# Side-chain changes in a minibinder against FliS

The target was the flagellar protein FliS from Citricoccus.

Target sequence: MLGTTQRNPIEEMRRRELMTATPAQLTVKLFQRLILDLHRAATDLQQGQTTTASGHLIHAQSILSELDGTLDVNAWAGAADLKSVYAFCLQTISAANQNSDANAVLSAIELLTPVSEAFEQAAKTA

Starting binder sequence: MVKKLSPEEAAEVVRNLSAEEAVRAIRSMMEKGEIGLFAKLLKLLVRSGEISEEEAREINRAFVRRVARRR

The two are predicted to dock like this:
Amino acid sequence: MLGTTQRNPIEEMRRRELMTATPAQLTVKLFQRLILDLHRAATDLQQGQTTTASGHLIHAQSILSELDGTLDVNAWAGAADLKSVYAFCLQTISAANQNSDANAVLSAIELLTPVSEAFEQAAKTA
Amino acid sequence: MVKKLSPEEAAEVVRNLSAEEAVRAIRSMMEKGEIGLFAKLLKLLVRSGEISEEEAREINRAFVRRVARRR
């Protein structure tokens, strides 16, 4: 057993980016993962793979719930509205899981994609 | 207390969300402690499989050192 871990060039670049990451950049990565989980769940539901889809939906809910918990409703004039969108998406994802409703998952993706894009722009200007 | 939105109201809120508002959201998240926020975000990345626990510890130490160097 060798005690030295080696990474390929792509993994090393990713690691170096994370080593210098800001909270904004980590937030963007979490939105990207959330949306990926939702896409995987929608595909699984369309293929009748309800147990696998449920795992992705639960993971997506966990990410979104934690992001919501970090946001103060009184932080600025629009904060309450943004938290209301998170609550809407959390309820939508929960109902989609219970009903195996792929279209509801796709609707959540449509709402969360522009939110993720706004955070991407914010991370560029931080 | 947040308002329960209809699908149409949720779409309208999202249509009006700007990068400037996202900056305010990030700043608000950091007000409770930048180091604590960063650690929480790393734990989520570990759970997602994006990084290992060992990588998360390395990344967190580097971040804490960067914060500590500020005056």

The structures and binding effects described here, however plausible, were computed and not measured.

## Variant 1: K40M and L42D

Changing the binder with K40M and L42D was predicted to diminish binding, so the starting design remained the current lead. M40 rested against FliS S62 and E66 but lacked lysine's salt bridge to the latter. D42 lost leucine's contact with FliS L26, a nonpolar partner ill suited to a carboxylate. Either loss could have mattered.

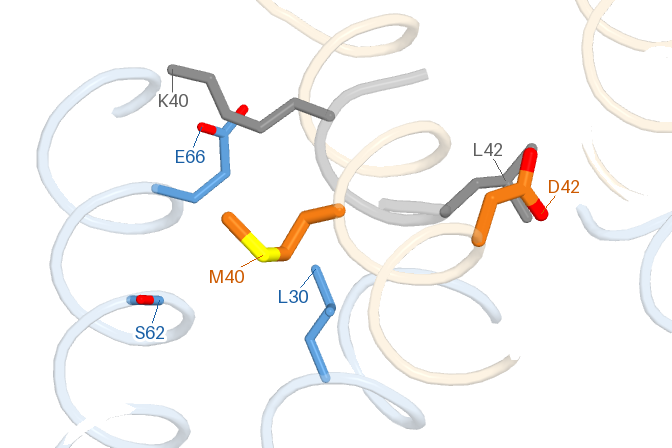
K40M and L42D near FliS L30, S62 and E66, with the old binder overlaid on the new pose, old side chains gray, new ones orange and target residues blue. In every panel, a dashed line is a polar contact in that particular model; a bond that most other predictions lack is treated as absent in the text.

## Variant 2: V2A and K40L

With V2A and K40L, predicted affinity was about unchanged, and neither was kept. A2 no longer reached FliS K83 and S84, while L40 traded the salt bridge for packing against FliS L30, S62, I63 and E66. The added packing may have offset the losses.

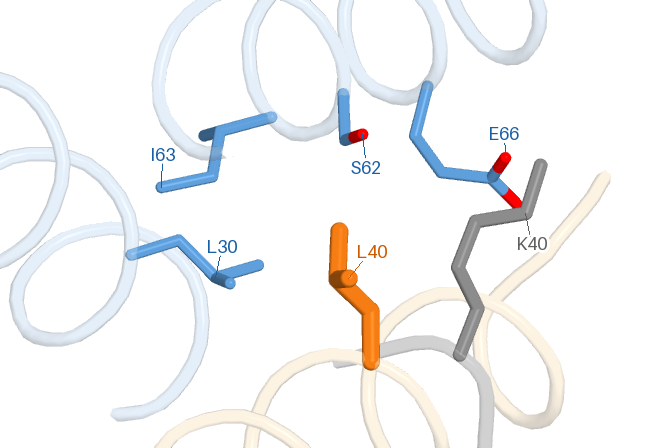
K40L beside FliS L30, S62, I63 and E66.

## Variant 3: M29L

M29L alone lowered predicted affinity and was dropped. This loop residue stayed against FliS T70 and also reached FliS P23, but binder A19 lost FliS Q121. Branched leucine may have fitted less easily than flexible methionine, though the local contacts did not explain the result.

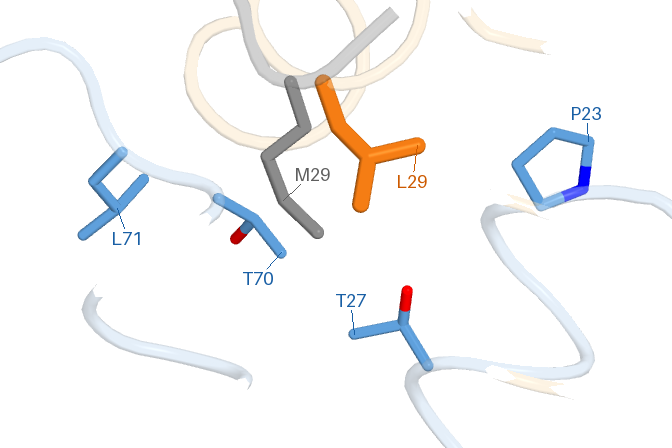
M29L among FliS P23, T27, T70 and L71.

## Variant 4: L17I and R66I

The pair L17I and R66I was predicted to diminish binding. L17 had lain against FliS V115 and A118, which I17 only grazed. In helix 4, R66 had touched FliS T20 and hydrogen-bonded to the target backbone at M19 and A21; isoleucine, with no side-chain donor, held no lasting contact. Both changes plausibly cost something.

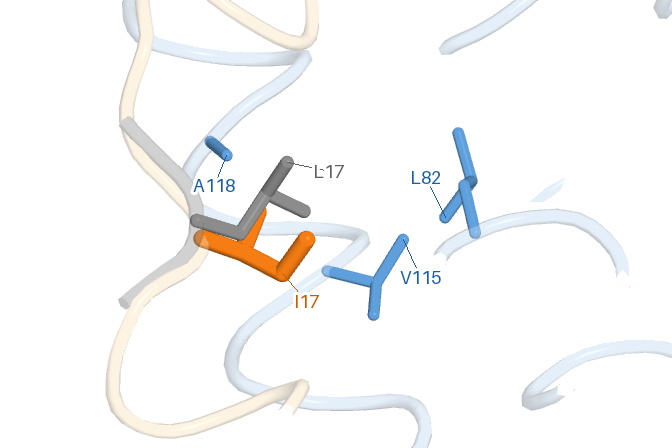
L17I near FliS L82, V115 and A118.

## Variant 5: V14M and F38V

For V14M with F38V, predicted affinity was lower than the current lead's. In helix 1, M14 retained valine's partners, FliS V85, L111, P114 and V115. In helix 3, the smaller V38 kept FliS P23 and L26 but lost T22. Binder E21 also left FliS W76. Removing the ring or lengthening residue 14 could have been responsible.

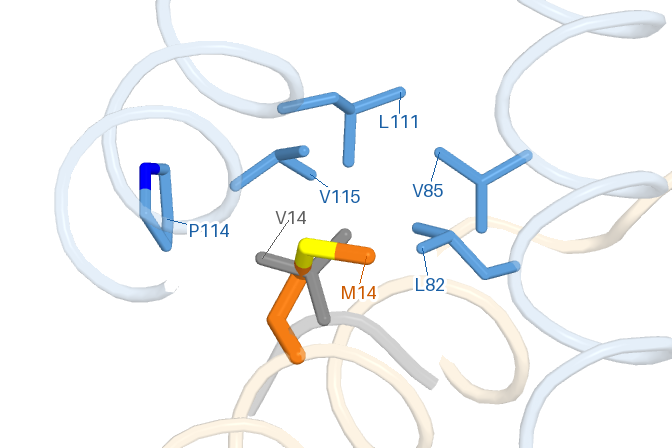
V14M among FliS L82, V85, L111, P114 and V115.

## Variant 6: V14F and R47N

V14F with R47N was predicted to diminish binding sharply. Of the hydrophobic patch that valine had occupied, F14 touched only FliS V115, suggesting that the ring was too bulky to settle there. The shorter N47 lost arginine's hydrogen bond to FliS S62 and merely brushed H59 of the target, which may have added to the cost.

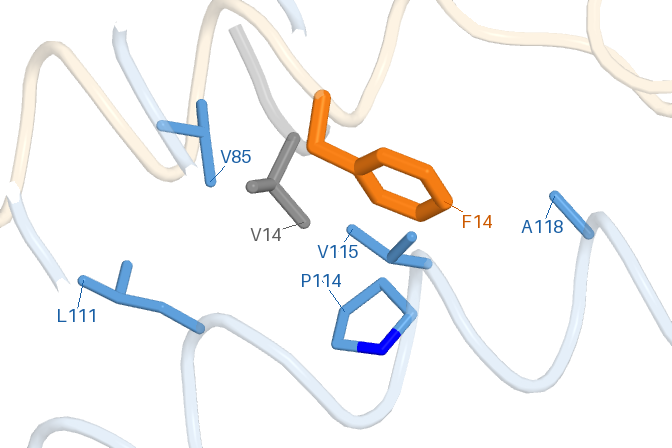
V14F with FliS V85, L111, P114, V115 and A118.

## Variant 7: A22R and I51V

A22R and I51V left predicted affinity roughly level and were not adopted. A22 in helix 2 had nestled against FliS A118 and F119, whereas arginine only skimmed FliS W76. V51 sat more firmly on FliS L18 than isoleucine had, and binder I26 and M29 picked up FliS A122 and F119, respectively, perhaps compensating.

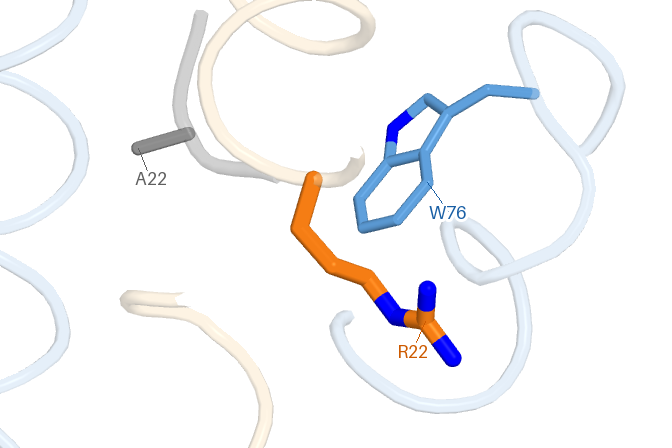
A22R near FliS W76.

## Variant 8: S48D

S48D was predicted to boost binding, and this variant became the current lead. Serine in helix 3 had simply rested against FliS R33; aspartate formed a salt bridge with it. Pairing opposite charges was the likely source of the gain, which came even though binder K40 lost its salt bridge to FliS E66.

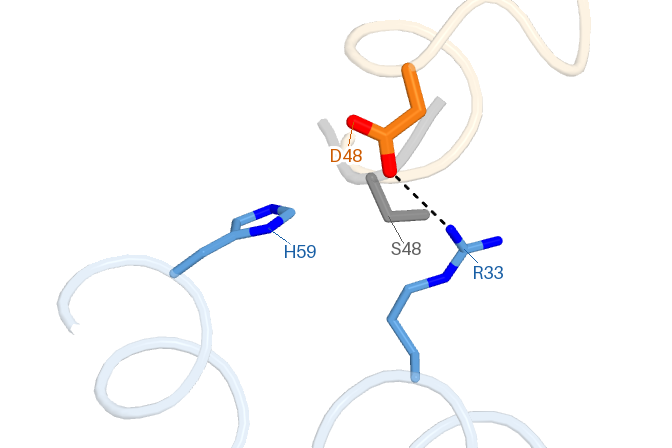
S48D beside FliS R33 and H59.

## Variant 9: F38H and S52D

Predicted affinity was higher after adding F38H and S52D, and both joined the current lead. Like phenylalanine, H38 lay against FliS L26, but its polar ring also hydrogen-bonded to the target backbone at L18. Loop residue 52 had no stable target contact before or after. The new bond was a plausible cause, although the changes were not tested separately.

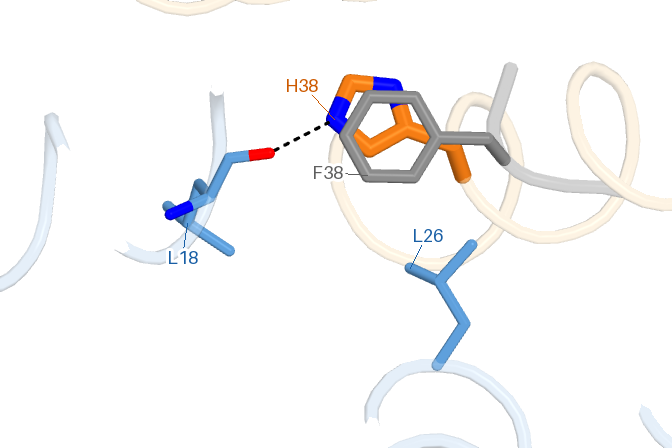
F38H with FliS L18 and L26.

## Variant 10: V2L and L42V

V2L and L42V gave much lower predicted affinity and were discarded. L2 kept FliS K83 but exchanged S84 for A80, and V42 lost leucine's faint touch on FliS L18. These small shifts hardly explained so large a drop, though binder L37 also came away from FliS E66 and L67.

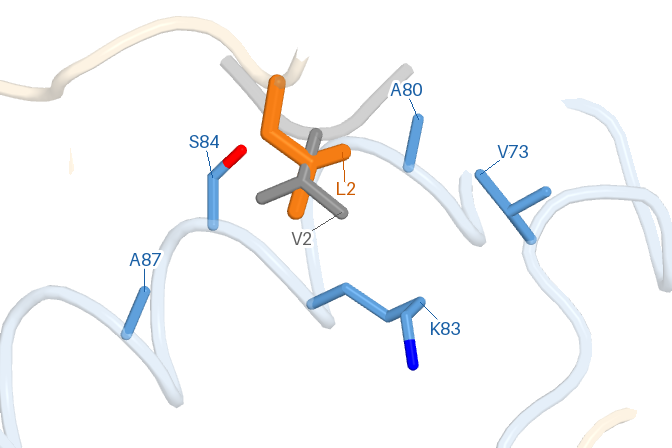
V2L near FliS V73, A80, K83, S84 and A87.

## Variant 11: A10D and A19V

Together, A10D and A19V were predicted to diminish binding greatly. A10 had fitted against FliS F88 and L111; aspartate touched FliS V85 instead, and binder P7 also lost FliS F88. V19 kept FliS Q121 and added A122. The likelier problem was the charge, since a carboxylate gives up water at a high cost on a hydrophobic surface.

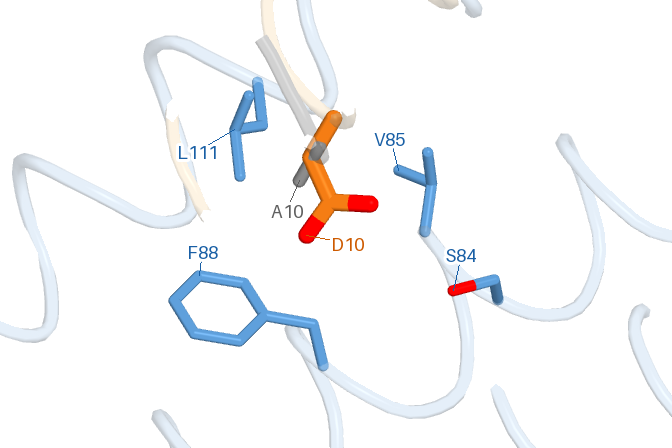
A10D among FliS S84, V85, F88 and L111.

## Variant 12: L37A and R47K

With L37A and R47K, predicted affinity fell far below the current lead's. L37 had spanned FliS L30, E66, L67 and T70, and alanine held none of them. K47 gave up arginine's salt bridge to FliS D37 and hydrogen bond to FliS H59. Binder H38 also lost its bond to the target backbone, suggesting that helix 3 had loosened.

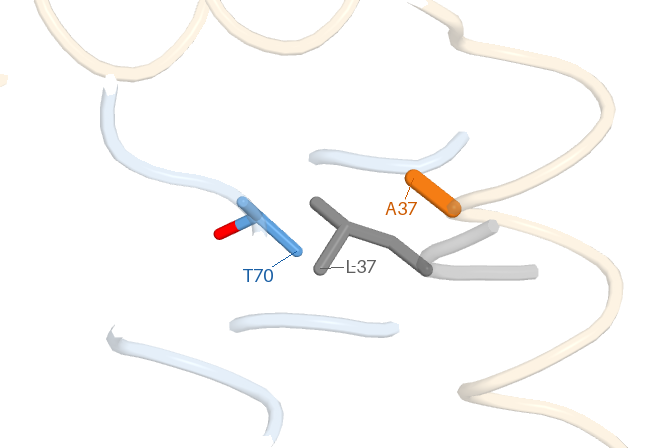
L37A near FliS T70.

## Variant 13: A25W and A62V

A25W plus A62V was predicted to diminish binding substantially. W25 retained alanine's partners, FliS W76 and F119, and added T27, L67 and L71, while residue 62 stayed on FliS M19. The wider contact did not explain the decline; the larger side chains may have crowded spaces suited to alanine.

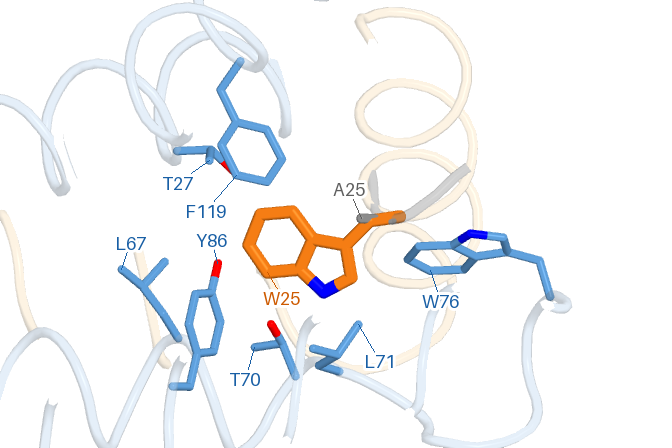
A25W among FliS T27, L67, L71, W76 and F119.

## Variant 14: H38F and R47D

Predicted affinity was lower with H38F and R47D. The restored phenylalanine touched FliS L18 and L26 but could not make histidine's hydrogen bond. D47 lost the bond to FliS H59 and the salt bridge to FliS D37, whose negative charge it now shared. Lost polar pairing at either site could have accounted for this.

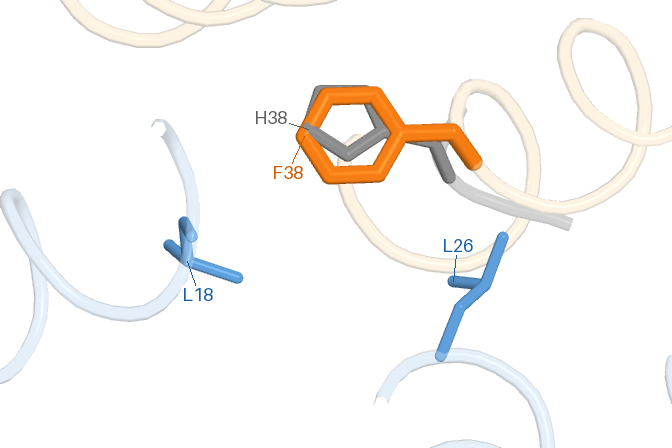
H38F beside FliS L18 and L26.

## Variant 15: L5V

L5V was predicted to diminish binding, and the current lead stood. Valine kept FliS S84 but touched F88 in place of V85, and binder K3 lost its backbone hydrogen bond to FliS S84. Leucine's longer reach probably helped seat the N-terminal loop.

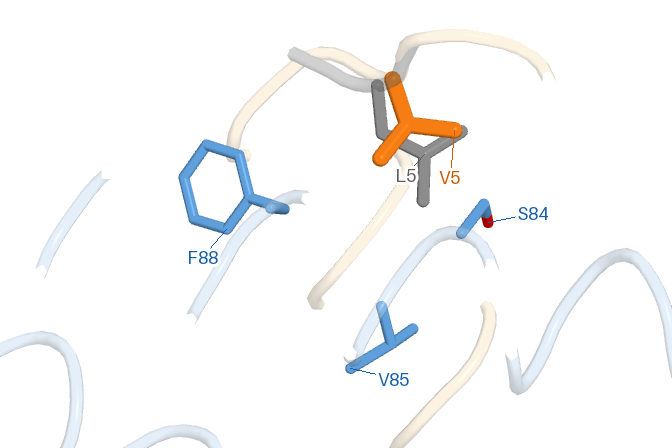
L5V near FliS S84, V85 and F88.

## Variant 16: L17F and L44I

L17F and L44I were predicted to boost binding, and both entered the current lead. F17 kept FliS V115 and A118 and extended to L82 and F119, whereas I44 had the same partners as leucine, FliS R33 and I63. The ring probably filled this hydrophobic patch better than leucine or isoleucine had, although its effect was not isolated.

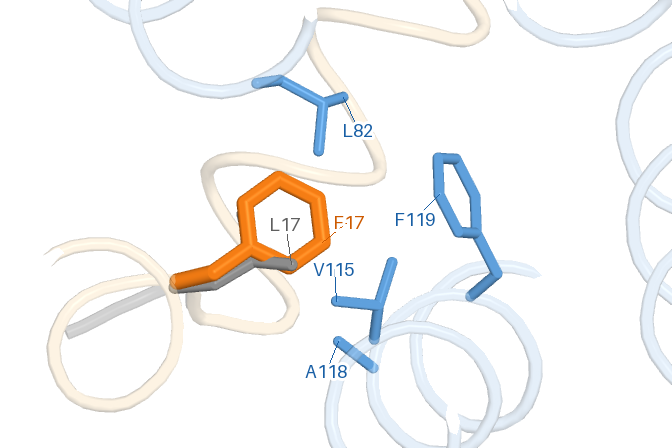
L17F among FliS L82, V115, A118 and F119.

## Variant 17: V2A and A19P

V2A and A19P made little difference to predicted affinity and were left out. A2 kept FliS K83 but lost S84, while P19 added FliS A118 to its contact with Q121. Proline may have been tolerated because it sat at the start of helix 2, where its missing amide hydrogen matters little.

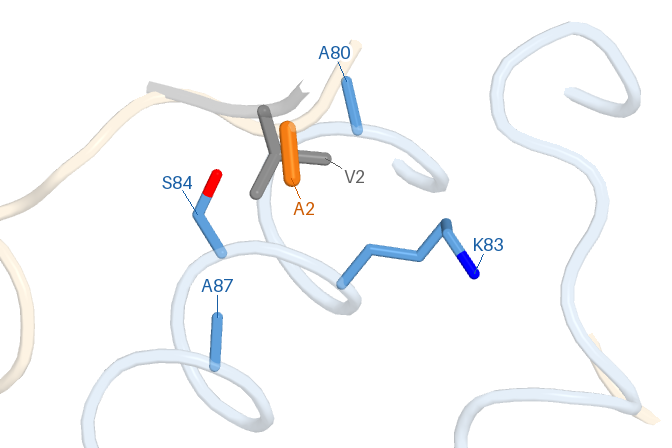
V2A near FliS A80, K83, S84 and A87.

## Variant 18: R47K and N60R

With R47K and N60R, predicted affinity was similar, and the current lead was retained. K47 lost the hydrogen bond to FliS H59 and approached the like-charged FliS R33; residue 60 had no lasting target contact in either form. New packing by binder K40 and I44 may have compensated. This tolerance of lysine pointed to L37A as the costlier change in variant 12.

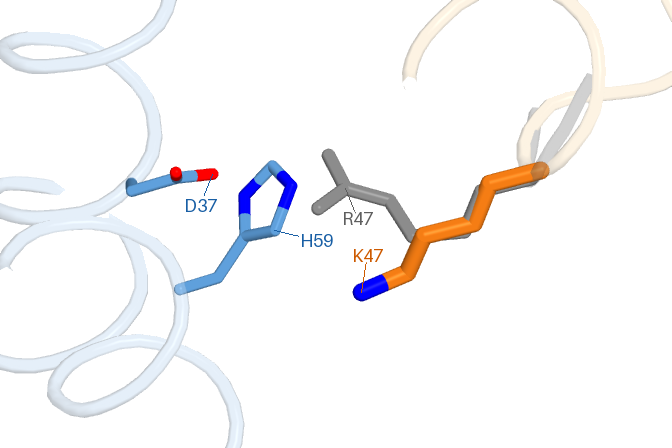
R47K near FliS D37 and H59.

## The final design and what FliS wanted

The best design was variant 16, carrying L17F, F38H, L44I, S48D and S52D. Its predicted affinity was far higher than the starting design's, and its interface was modelled with confidence.

Final binder sequence: MVKKLSPEEAAEVVRNFSAEEAVRAIRSMMEKGEIGLHAKLLKILVRDGEIDEEEAREINRAFVRRVARRR

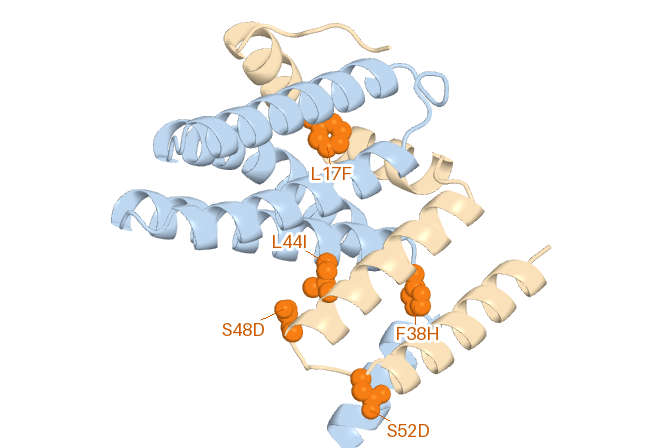
The final complex, with FliS pale blue, the binder pale orange and side chains that differ from the start as orange spheres.

The predictions favored closely sized nonpolar side chains along the FliS surface formed by L82, V85, F88, L111, V115 and F119: leucine at binder position 5, alanine at 10, valine at 14 and phenylalanine at 17. Elsewhere they favored alanine at 25, methionine at 29 and leucine at 37, with leucine at 42 also worth keeping.

Polar groups were favored where the target offered a partner. The clearest case was binder D48 opposite FliS R33. Paired changes, which gave less certain evidence, also supported binder H38 and R66 as hydrogen-bond partners for the target backbone, and a basic residue at 47.

The predictions argued against charge at binder position 10, extra bulk at 14 or 25, and shorter side chains at 5 or 37. Broader contact alone was not enough; size and polarity appeared to need to suit each site.